# Editing a nanobody against a Leptospira TetR-family regulator

The target was a TetR-family transcriptional regulator from Leptospira.

Target sequence: MKTKKGEKDKLRVAILDSAIRYFKENGSGASGISGIMNHAGLTTGALYSHFSSKDELFGETICRELEKLEFQLSQTFKKEKKNALKVMIETYFEEERLVEVGDGCVYTALGSDMHRSQASYRARYEKYTEKVFQLFADCIQLQFPKESAEACYEKAMVLYSGMVGAMTMARTTKNLKVAHAILAAEKKHLIQSFVAKEK

Starting nanobody, numbered sequentially along the chain: QVQLQESGGGLVQAGGSLRLSCAASGRTLSDFPMGWYRQAPGKERELVATIFRVGITNYADSVRGRFTIARDNAKNTVYLQMNSLNPEDTAVYYCNASKFRLREGTLYHYWGQGTQVTVSS

This is the structural model for those sequences.
């Protein structure tokens, strides 16, 4: 049974889900409130019933996207266990992640915009980033039980930064052959370097 | 801050069982990977079992099949069930939680004080 509060909460979520896609495609600076709200099928007035500013909308949108990322990675780890790290790397480099910018990596698309957020939002982004790194570190630890926790966490940071770096470079060109070559080289290296070999 | 308190150690005959508990205070354990370690006299501390936040577990080869790590988030407690104990399992057993703090660039370890397990032949 829907209430007025339940309808308002669903509307807030719909705004956030539309906004993240629009922000990834256009960047924060080029995204106007009217463009965001038209994409969601809503008025500018509807925005201000849920958010006090574009900066608040951006911050809440990023936090929701990072929460979804952390959840998705958690589910992959739970399902795939020792194979999770390989699956996570392969999934990151899927064709859709390159060509569908609105569905791609938030760090690649919006990392510099996240840097320009208020300190309270940057602190929240940091907490999610810690969780993402910890999940990758846990996947590495499961594959290499004798590795120290420190080494696993360092490897997680290198691995994830490498994925984001490769995707960032691949998106600097419209030449898909070049973009795919960059991604293929990094994917191959990351699998060889961080994923335990089958016997 | 996380404070960890182990309990459940003691003297047991070979082939027996013990259940160790690690209760946490200060913060919830549900967000931490947790582990049990042990240190025998004159030896380095070694990992015995790990439980990750998502519930996946892993074990040292020497205890696989005999020991079980479990987490009870409602009680903020981690357990180590030790079956088929042998004298080589004699050690001080430590509970550990660890978390990387990105802001400080440091991995923090939280250790309990340890609980003695002695297995007589």
């Amino acid at each position: 049974m829907k209430t007025k509060k339940g309808e308002k909460d669903k509307l807030r979520v719909a705004i956030l889900d539309s906004a993240i896609r629009y922000f990834k495609e256009n960047g924060s600076g080029a995204s106007g409130i009217s463009g965001i709200m038209n994409h969601a099928g809503l008025t500018t007035g509807a925005l201000y019933s849920h958010f006090s500013s574009k900066d608040e909308l951006f911050g809440e949108t990023i936090c929701r996207e990072l929460e979804k990322l952390e959840f998705q990675l958690s589910q992959t780890f739970k399902k795939e266990k020792k194979n999770a790290l390989k699956v996570m790397i392969e999934t990151y480099f899927e064709e859709e992640r390159l060509v569908e910018v609105g569905d791609g990596c938030v760090y690649t698309a919006l990392g510099s915009d996240m840097h320009r957020s208020q300190a309270s939002y940057r602190a929240r982004y940091e907490k999610y980033t810690e969780k993402v790194f910890q999940l990758f570190a846990d996947c590495i630890q499961l594959q290499f039980p004798k590795e120290s926790a420190e080494a696993c966490y360092e490897k997680a940071m290198v691995l994830y930064s490498g994925m984001v770096g490769a995707m960032t470079m691949a998106r600097t060109t419209k030449n898909l052959k070049v973009a795919h070559a960059i991604l293929a080289a990094e994917k191959k290296h990351l699998i060889q370097s961080f994923v335990a070999k089958e016997k | 801050q996380v404070q960890l308190q182990e309990s459940g150690g003691g003297l047991v005959q070979a082939g027996g069982s013990l259940r160790l508990s690690c209760a946490a205070s200060g913060r919830t354990l549900s967000d931490f990977p947790m582990g049990w370690y042990r240190q025998a006299p004159g030896k380095e501390r070694e990992l015995v079992a790990t439980i990750f936040r998502v519930g996946i577990t892993n074990y040292a080869d020497s205890v696989r099949g005999r020991f079980t790590i479990a987490r009870d988030n409602a009680k903020n407690t981690v357990y180590l069930q030790m079956n088929s104990l042998n004298p080589e399992d004699t050690a001080v057993y430590y509970c550990n939680a660890s978390k990387f703090r990105l802001r400080e660039g440091t991995l923090y370890h939280y250790w309990g004080q340890g609980t003695q397990v002695t297995v007589s032949s």

Every structure and binding outcome here is a computer prediction, not a measurement.

## 1. Positions 52, 102 and 107

We began with F52L/L102P/L107K, which scored far below the baseline, our starting design. The model could not place this variant reliably. Originally, the binder's Phe52 in CDR2 lay against the target's Phe77, Asp138, Gln141 and Leu142. In CDR3, Leu102 made a backbone hydrogen bond to target Glu130, and Leu107 rested on target Ala149 and Glu150. Proline has no backbone NH to donate, and lysine adds charge, but we could not single out a cause.

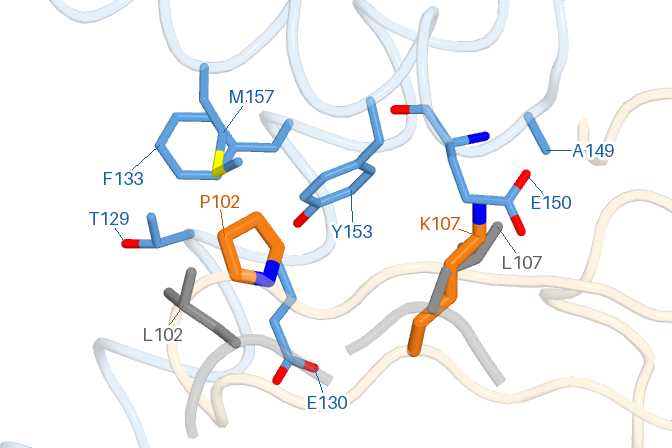
L102P and L107K laid onto the earlier pose near target Glu130, Phe133 and Glu150, with old side chains gray, new ones orange and target residues blue. Here and below, any dashes link polar atoms that lie close in one sampled model; a bond that most other predictions lack is treated as absent in the text.

## 2. Positions 53, 100 and 102

R53F/F100Y/L102I was expected to be a weaker binder than the baseline. In CDR2, Arg53 had formed a salt bridge with target Glu70 and a hydrogen bond to target Ser74. Phenylalanine could make neither and leaned on the target's Leu135 instead. Ile102 lost the backbone bond to target Glu130, while Tyr100 in CDR3 preserved contact with target Tyr153 and Met157. The missing polar bonds were a plausible cost.

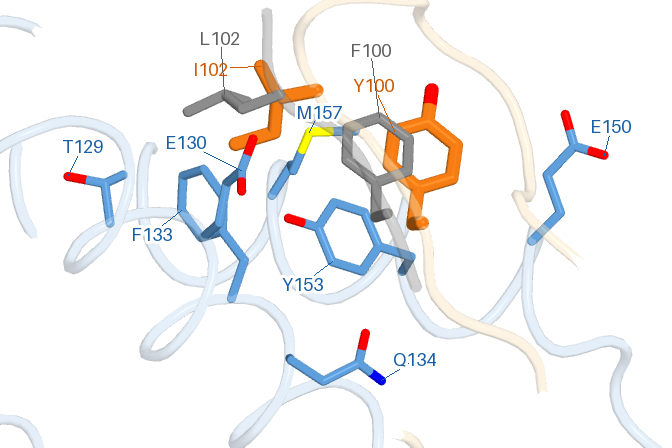
L102I and F100Y beside target Glu130, Phe133, Tyr153 and Met157.

## 3. Position 52

The single edit F52I was predicted to destabilize the complex severely. No dependable binding arrangement emerged. Isoleucine is still hydrophobic, so greasiness alone was apparently not enough: the patch around the target's Phe77 and Leu142 seemed to suit a flat ring better than a branched chain.

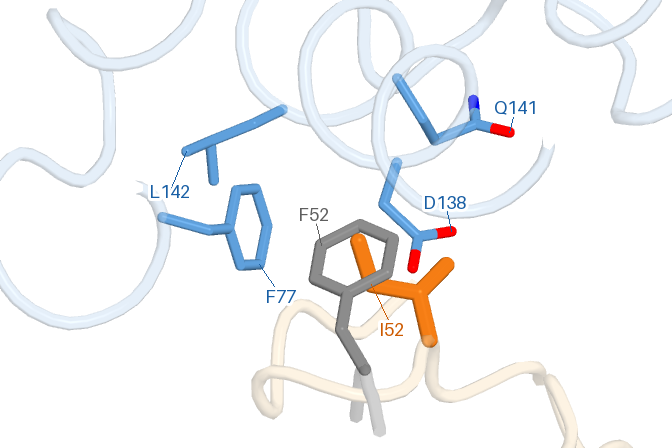
F52I among target Phe77, Asp138, Gln141 and Leu142.

## 4. Positions 33 and 109

P33V/H109F scored about level with the baseline and was not kept. In CDR1, Pro33 had rested on target Gln134, which valine only grazed. In CDR3, Phe109 gave up histidine's hydrogen bond to target Glu150. Meanwhile the binder's Arg101 gained a salt bridge to target Glu130, so either gains offset losses or those old contacts mattered little.

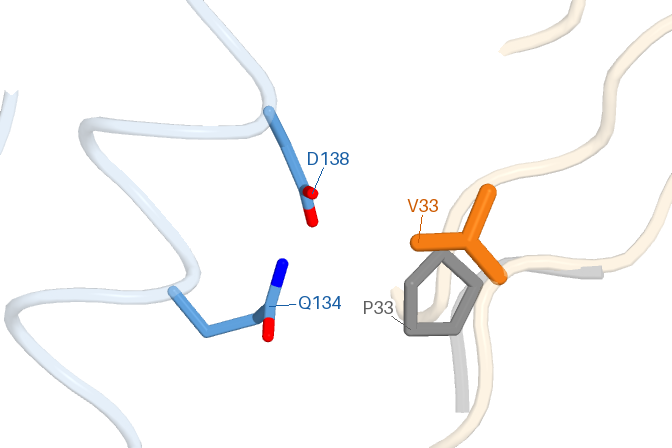
P33V near target Gln134 and Asp138.

## 5. Positions 107 and 108

L107F/Y108E came out ahead in the prediction and became the baseline. Phe107 kept leucine's contacts with target Ala149 and Glu150 and also reached target Tyr153. Its CDR3 neighbor, position 108, had no lasting contact before or after. The larger ring offered a tempting explanation, though the edits were never separated. Notice, too, that the hydrogen bond from binder His109 disappeared despite the improvement.

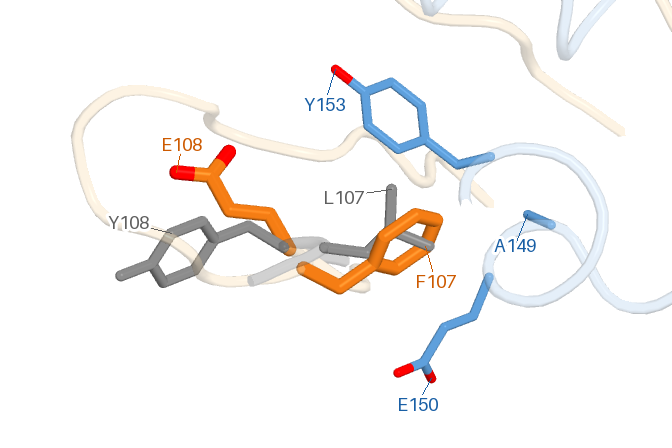
L107F and Y108E with target Ala149, Glu150 and Tyr153.

## 6. Positions 99 and 100

Next came K99N/F100V in CDR3, computed to be highly unfavorable. Lys99 had lain along target Glu130, whereas asparagine merely brushed target Gln134. Val100 still touched target Tyr153, but with a much smaller side chain. Losing the ring, the positive charge near an acidic residue, or both could have been responsible.

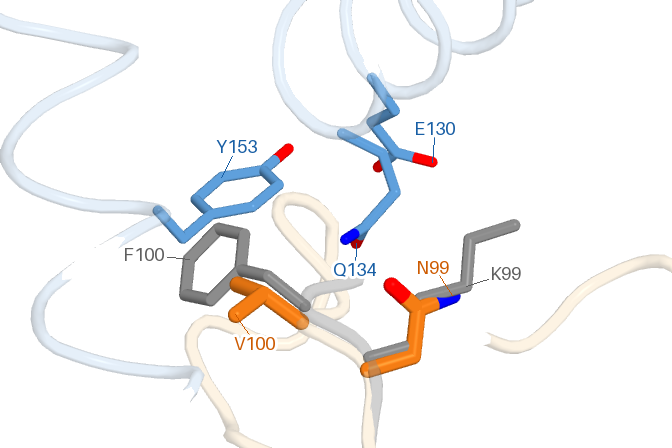
F100V and K99N near target Glu130, Gln134 and Tyr153.

## 7. Positions 52, 99 and 107

With F52W/K99T/F107W, we had a variant expected to be a much weaker binder. Both tryptophans touched the same target residues as the phenylalanines they replaced, while Thr99 lost hold of target Glu130. The contacts hardly accounted for so large a drop, although the bulkier rings may have fitted less comfortably.

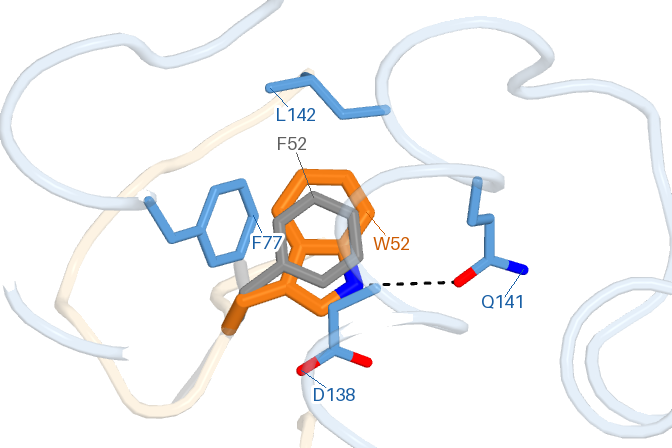
F52W against target Phe77, Asp138, Gln141 and Leu142.

## 8. Positions 33 and 54

P33D/V54P fell far behind in the prediction. The binder shifted, and Asp33 left target Gln134. In CDR2, Val54 had covered the target's Ser74, Phe77 and Lys78; Pro54 moved onto the patch belonging to binder Phe52, which lost most of its partners. Proline may have reshaped the loop, or aspartate may have been repelled by target Asp138.

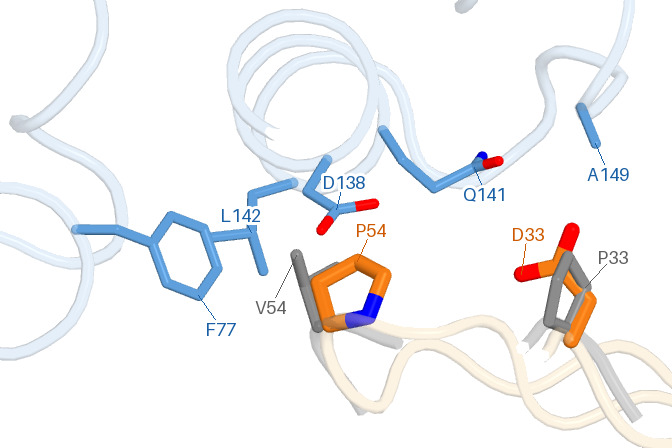
V54P and P33D, with the old binder laid onto the new pose, near target Phe77, Asp138, Leu142 and Ala149.

## 9. Positions 52, 100 and 102

F52T/F100I/L102T scored far below the baseline. The model found no convincing way to seat it. Phe52, Phe100 and Leu102 had covered the target's Phe77, Tyr153 and Phe133 respectively, and all became smaller, beta-branched residues. Given variant 3, losing the ring at 52 might have been enough.

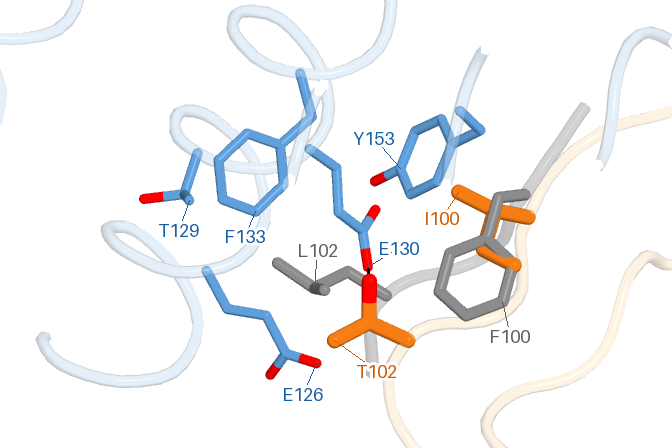
L102T and F100I with target Thr129, Glu130, Phe133 and Tyr153.

## 10. Position 56

I56V, in CDR2, was predicted to stabilize the complex, and we carried it forward. Isoleucine had touched the target's Phe77, Lys78, Lys81 and Leu142; valine retained only Phe77. So the contacts did not explain the gain. Perhaps removing one methyl group let the loop settle more easily.

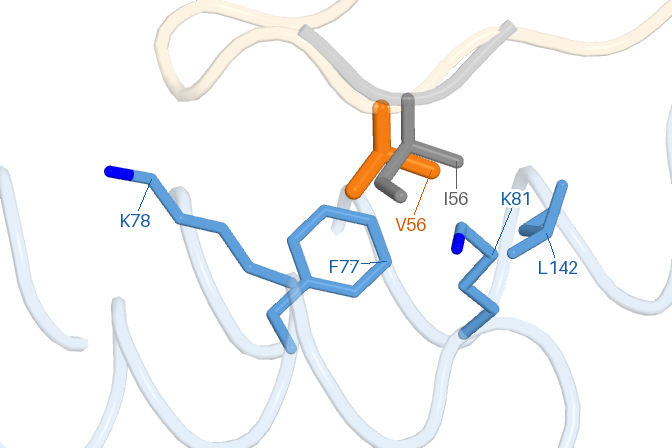
I56V beside target Phe77, Lys78, Lys81 and Leu142.

## 11. Positions 98 and 99

The CDR3 pair S98A/K99I was computed to be unfavorable. Position 98 skimmed target Ala149 either way. Lys99, however, had by now formed a salt bridge with target Glu130, and isoleucine made no stable contact. Binder Val54 also slipped off target Ser74 and Phe77. Those losses may have outweighed a new salt bridge between binder Asp31 and target Lys131.

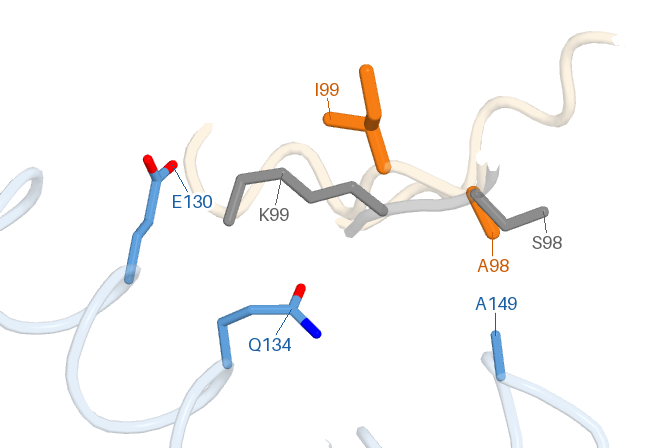
K99I and S98A near target Glu130, Gln134 and Ala149.

## 12. Positions 33, 100 and 109

P33N/F100Y/H109N scored above the baseline and replaced it. Asn33 traded proline's contact with target Gln134 for a hydrogen bond to target Asp138. Tyr100 kept a ring against target Tyr153, and Asn109 dropped a faint contact with target Glu150. Elsewhere, binder Val54 reached target Leu135, while binder Lys99 stopped resting on target Glu130. No one edit could claim the credit.

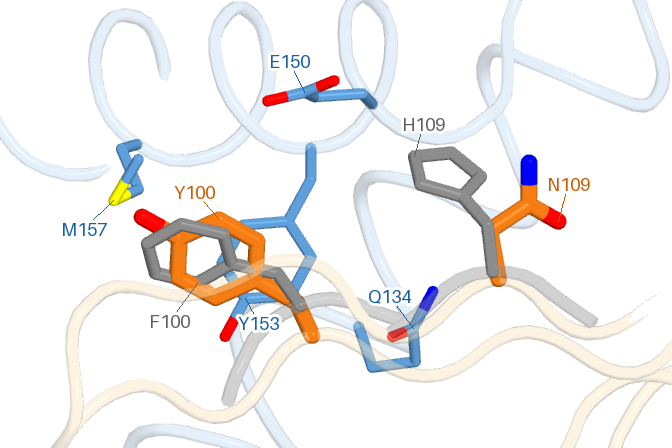
F100Y and H109N with target Gln134, Glu150, Tyr153 and Met157.

## 13. Positions 33, 58 and 103

N33Y/N58I/R103K was predicted to destabilize the complex strongly. Tyr33 abandoned the bond to target Asp138 for contact with target Ala149. In CDR3, Lys103 stayed beside target Glu126 but lost arginine's salt bridge. In CDR2, Ile58 extended asparagine's contact with target Leu142 to Gln141 and Pro145. That broader contact apparently could not compensate, if it helped at all.

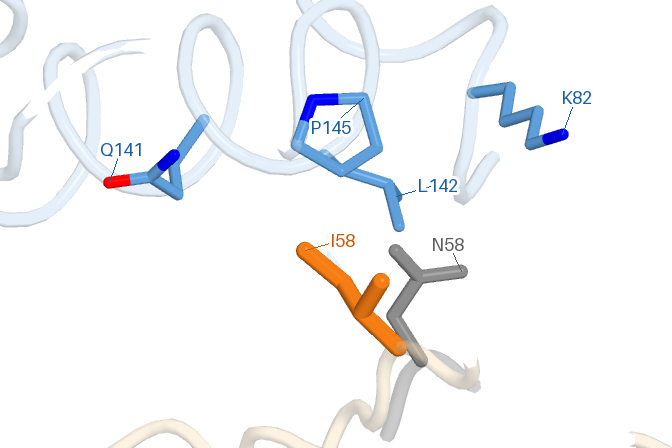
N58I near target Lys82, Gln141, Leu142 and Pro145.

## 14. Positions 54 and 56

In the prediction, V54D/V56M came out far behind. Asp54 lost valine's contact with target Leu135 and put a charge against target Phe77, which may have been costly to shield from water. Met56 reached target Lys81, as isoleucine once had. Both edits could have hurt, since the shorter side chain had already been favored at 56.

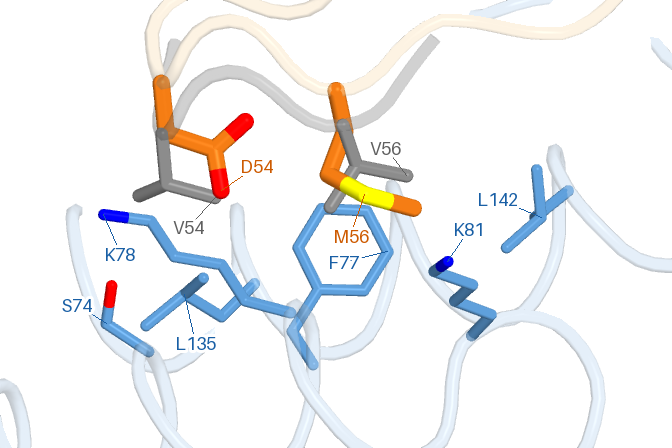
V56M and V54D beside target Phe77, Lys78, Lys81 and Leu135.

## 15. Position 52

F52W, now on its own, was computed to be very unfavorable. The binder moved, and of phenylalanine's target partners, tryptophan kept only Gln141. Binder Asn33 lost its bond to target Asp138, and binder Arg53 its salt bridge to target Glu70. Together with variants 3 and 7, this suggested a site selective for both size and shape.

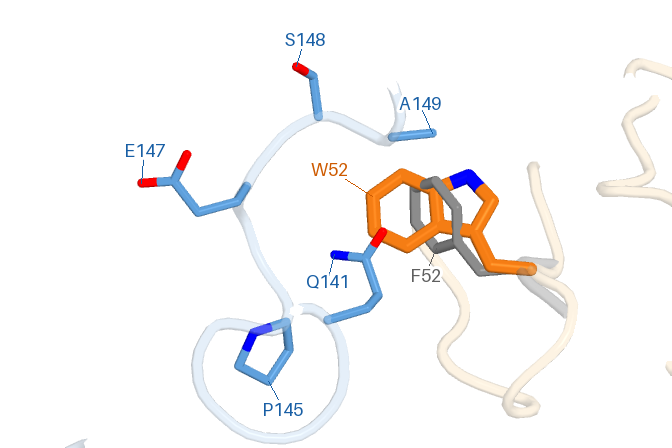
F52W, with the old binder laid onto the new pose, near target Gln141, Pro145 and Ala149.

## 16. Position 33

N33G left the predicted binding essentially unchanged, so asparagine stayed. Glycine lost the hydrogen bond to target Asp138, which suggested that this bond was not essential to the gain in variant 12. Binder Arg53 also moved away from the like-charged target Lys131, possibly offsetting the loss.

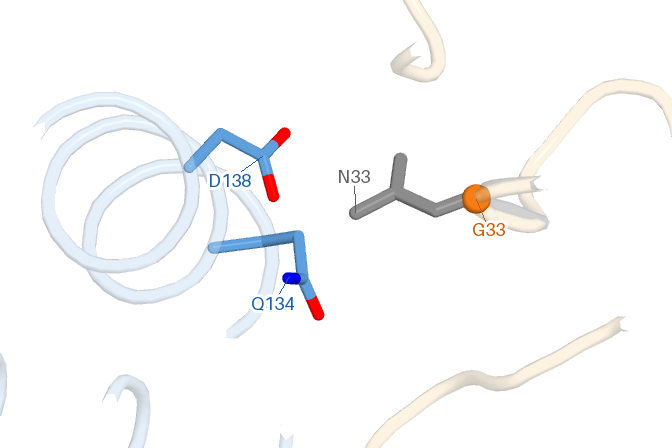
N33G near target Gln134 and Asp138.

## What the predictions favored

The best design was variant 12, which carried P33N/I56V/F100Y/L107F/Y108E/H109N. It was expected to be a much stronger binder than the start, and its interface was modelled with confidence.

Final sequence: QVQLQESGGGLVQAGGSLRLSCAASGRTLSDFNMGWYRQAPGKERELVATIFRVGVTNYADSVRGRFTIARDNAKNTVYLQMNSLNPEDTAVYYCNASKYRLREGTFENYWGQGTQVTVSS

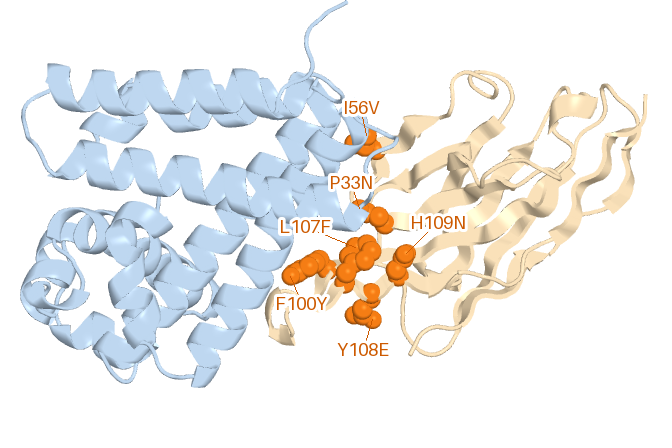
The whole final complex, with the target pale blue, the binder pale orange and the side chains that differ from the start as orange spheres.

So what did this target want? In CDR2, the predictions most clearly favored phenylalanine at binder position 52, against the target's Phe77, Asp138, Gln141 and Leu142. Beside it, they favored compact hydrophobic residues: valine at 56 and, less directly tested, at 54.

In CDR3, the favored design put rings at 100 and 107, facing the target's Tyr153 and its Ala149 and Glu150. Leu102 covered target Thr129, Glu130 and Phe133 and bonded to Glu130 through its backbone. The binder's Arg53 and Arg103 paired with target Glu70 and Glu126, and every variant replacing Lys99 scored lower. All of this evidence came from combined edits.

Positions 33 and 109 looked more forgiving, with glycine tolerated at 33. The predictions argued firmly against isoleucine or tryptophan at 52 and, more tentatively, against proline or aspartate at 54, small branched residues at 100, and adding bulk merely to touch more of the target.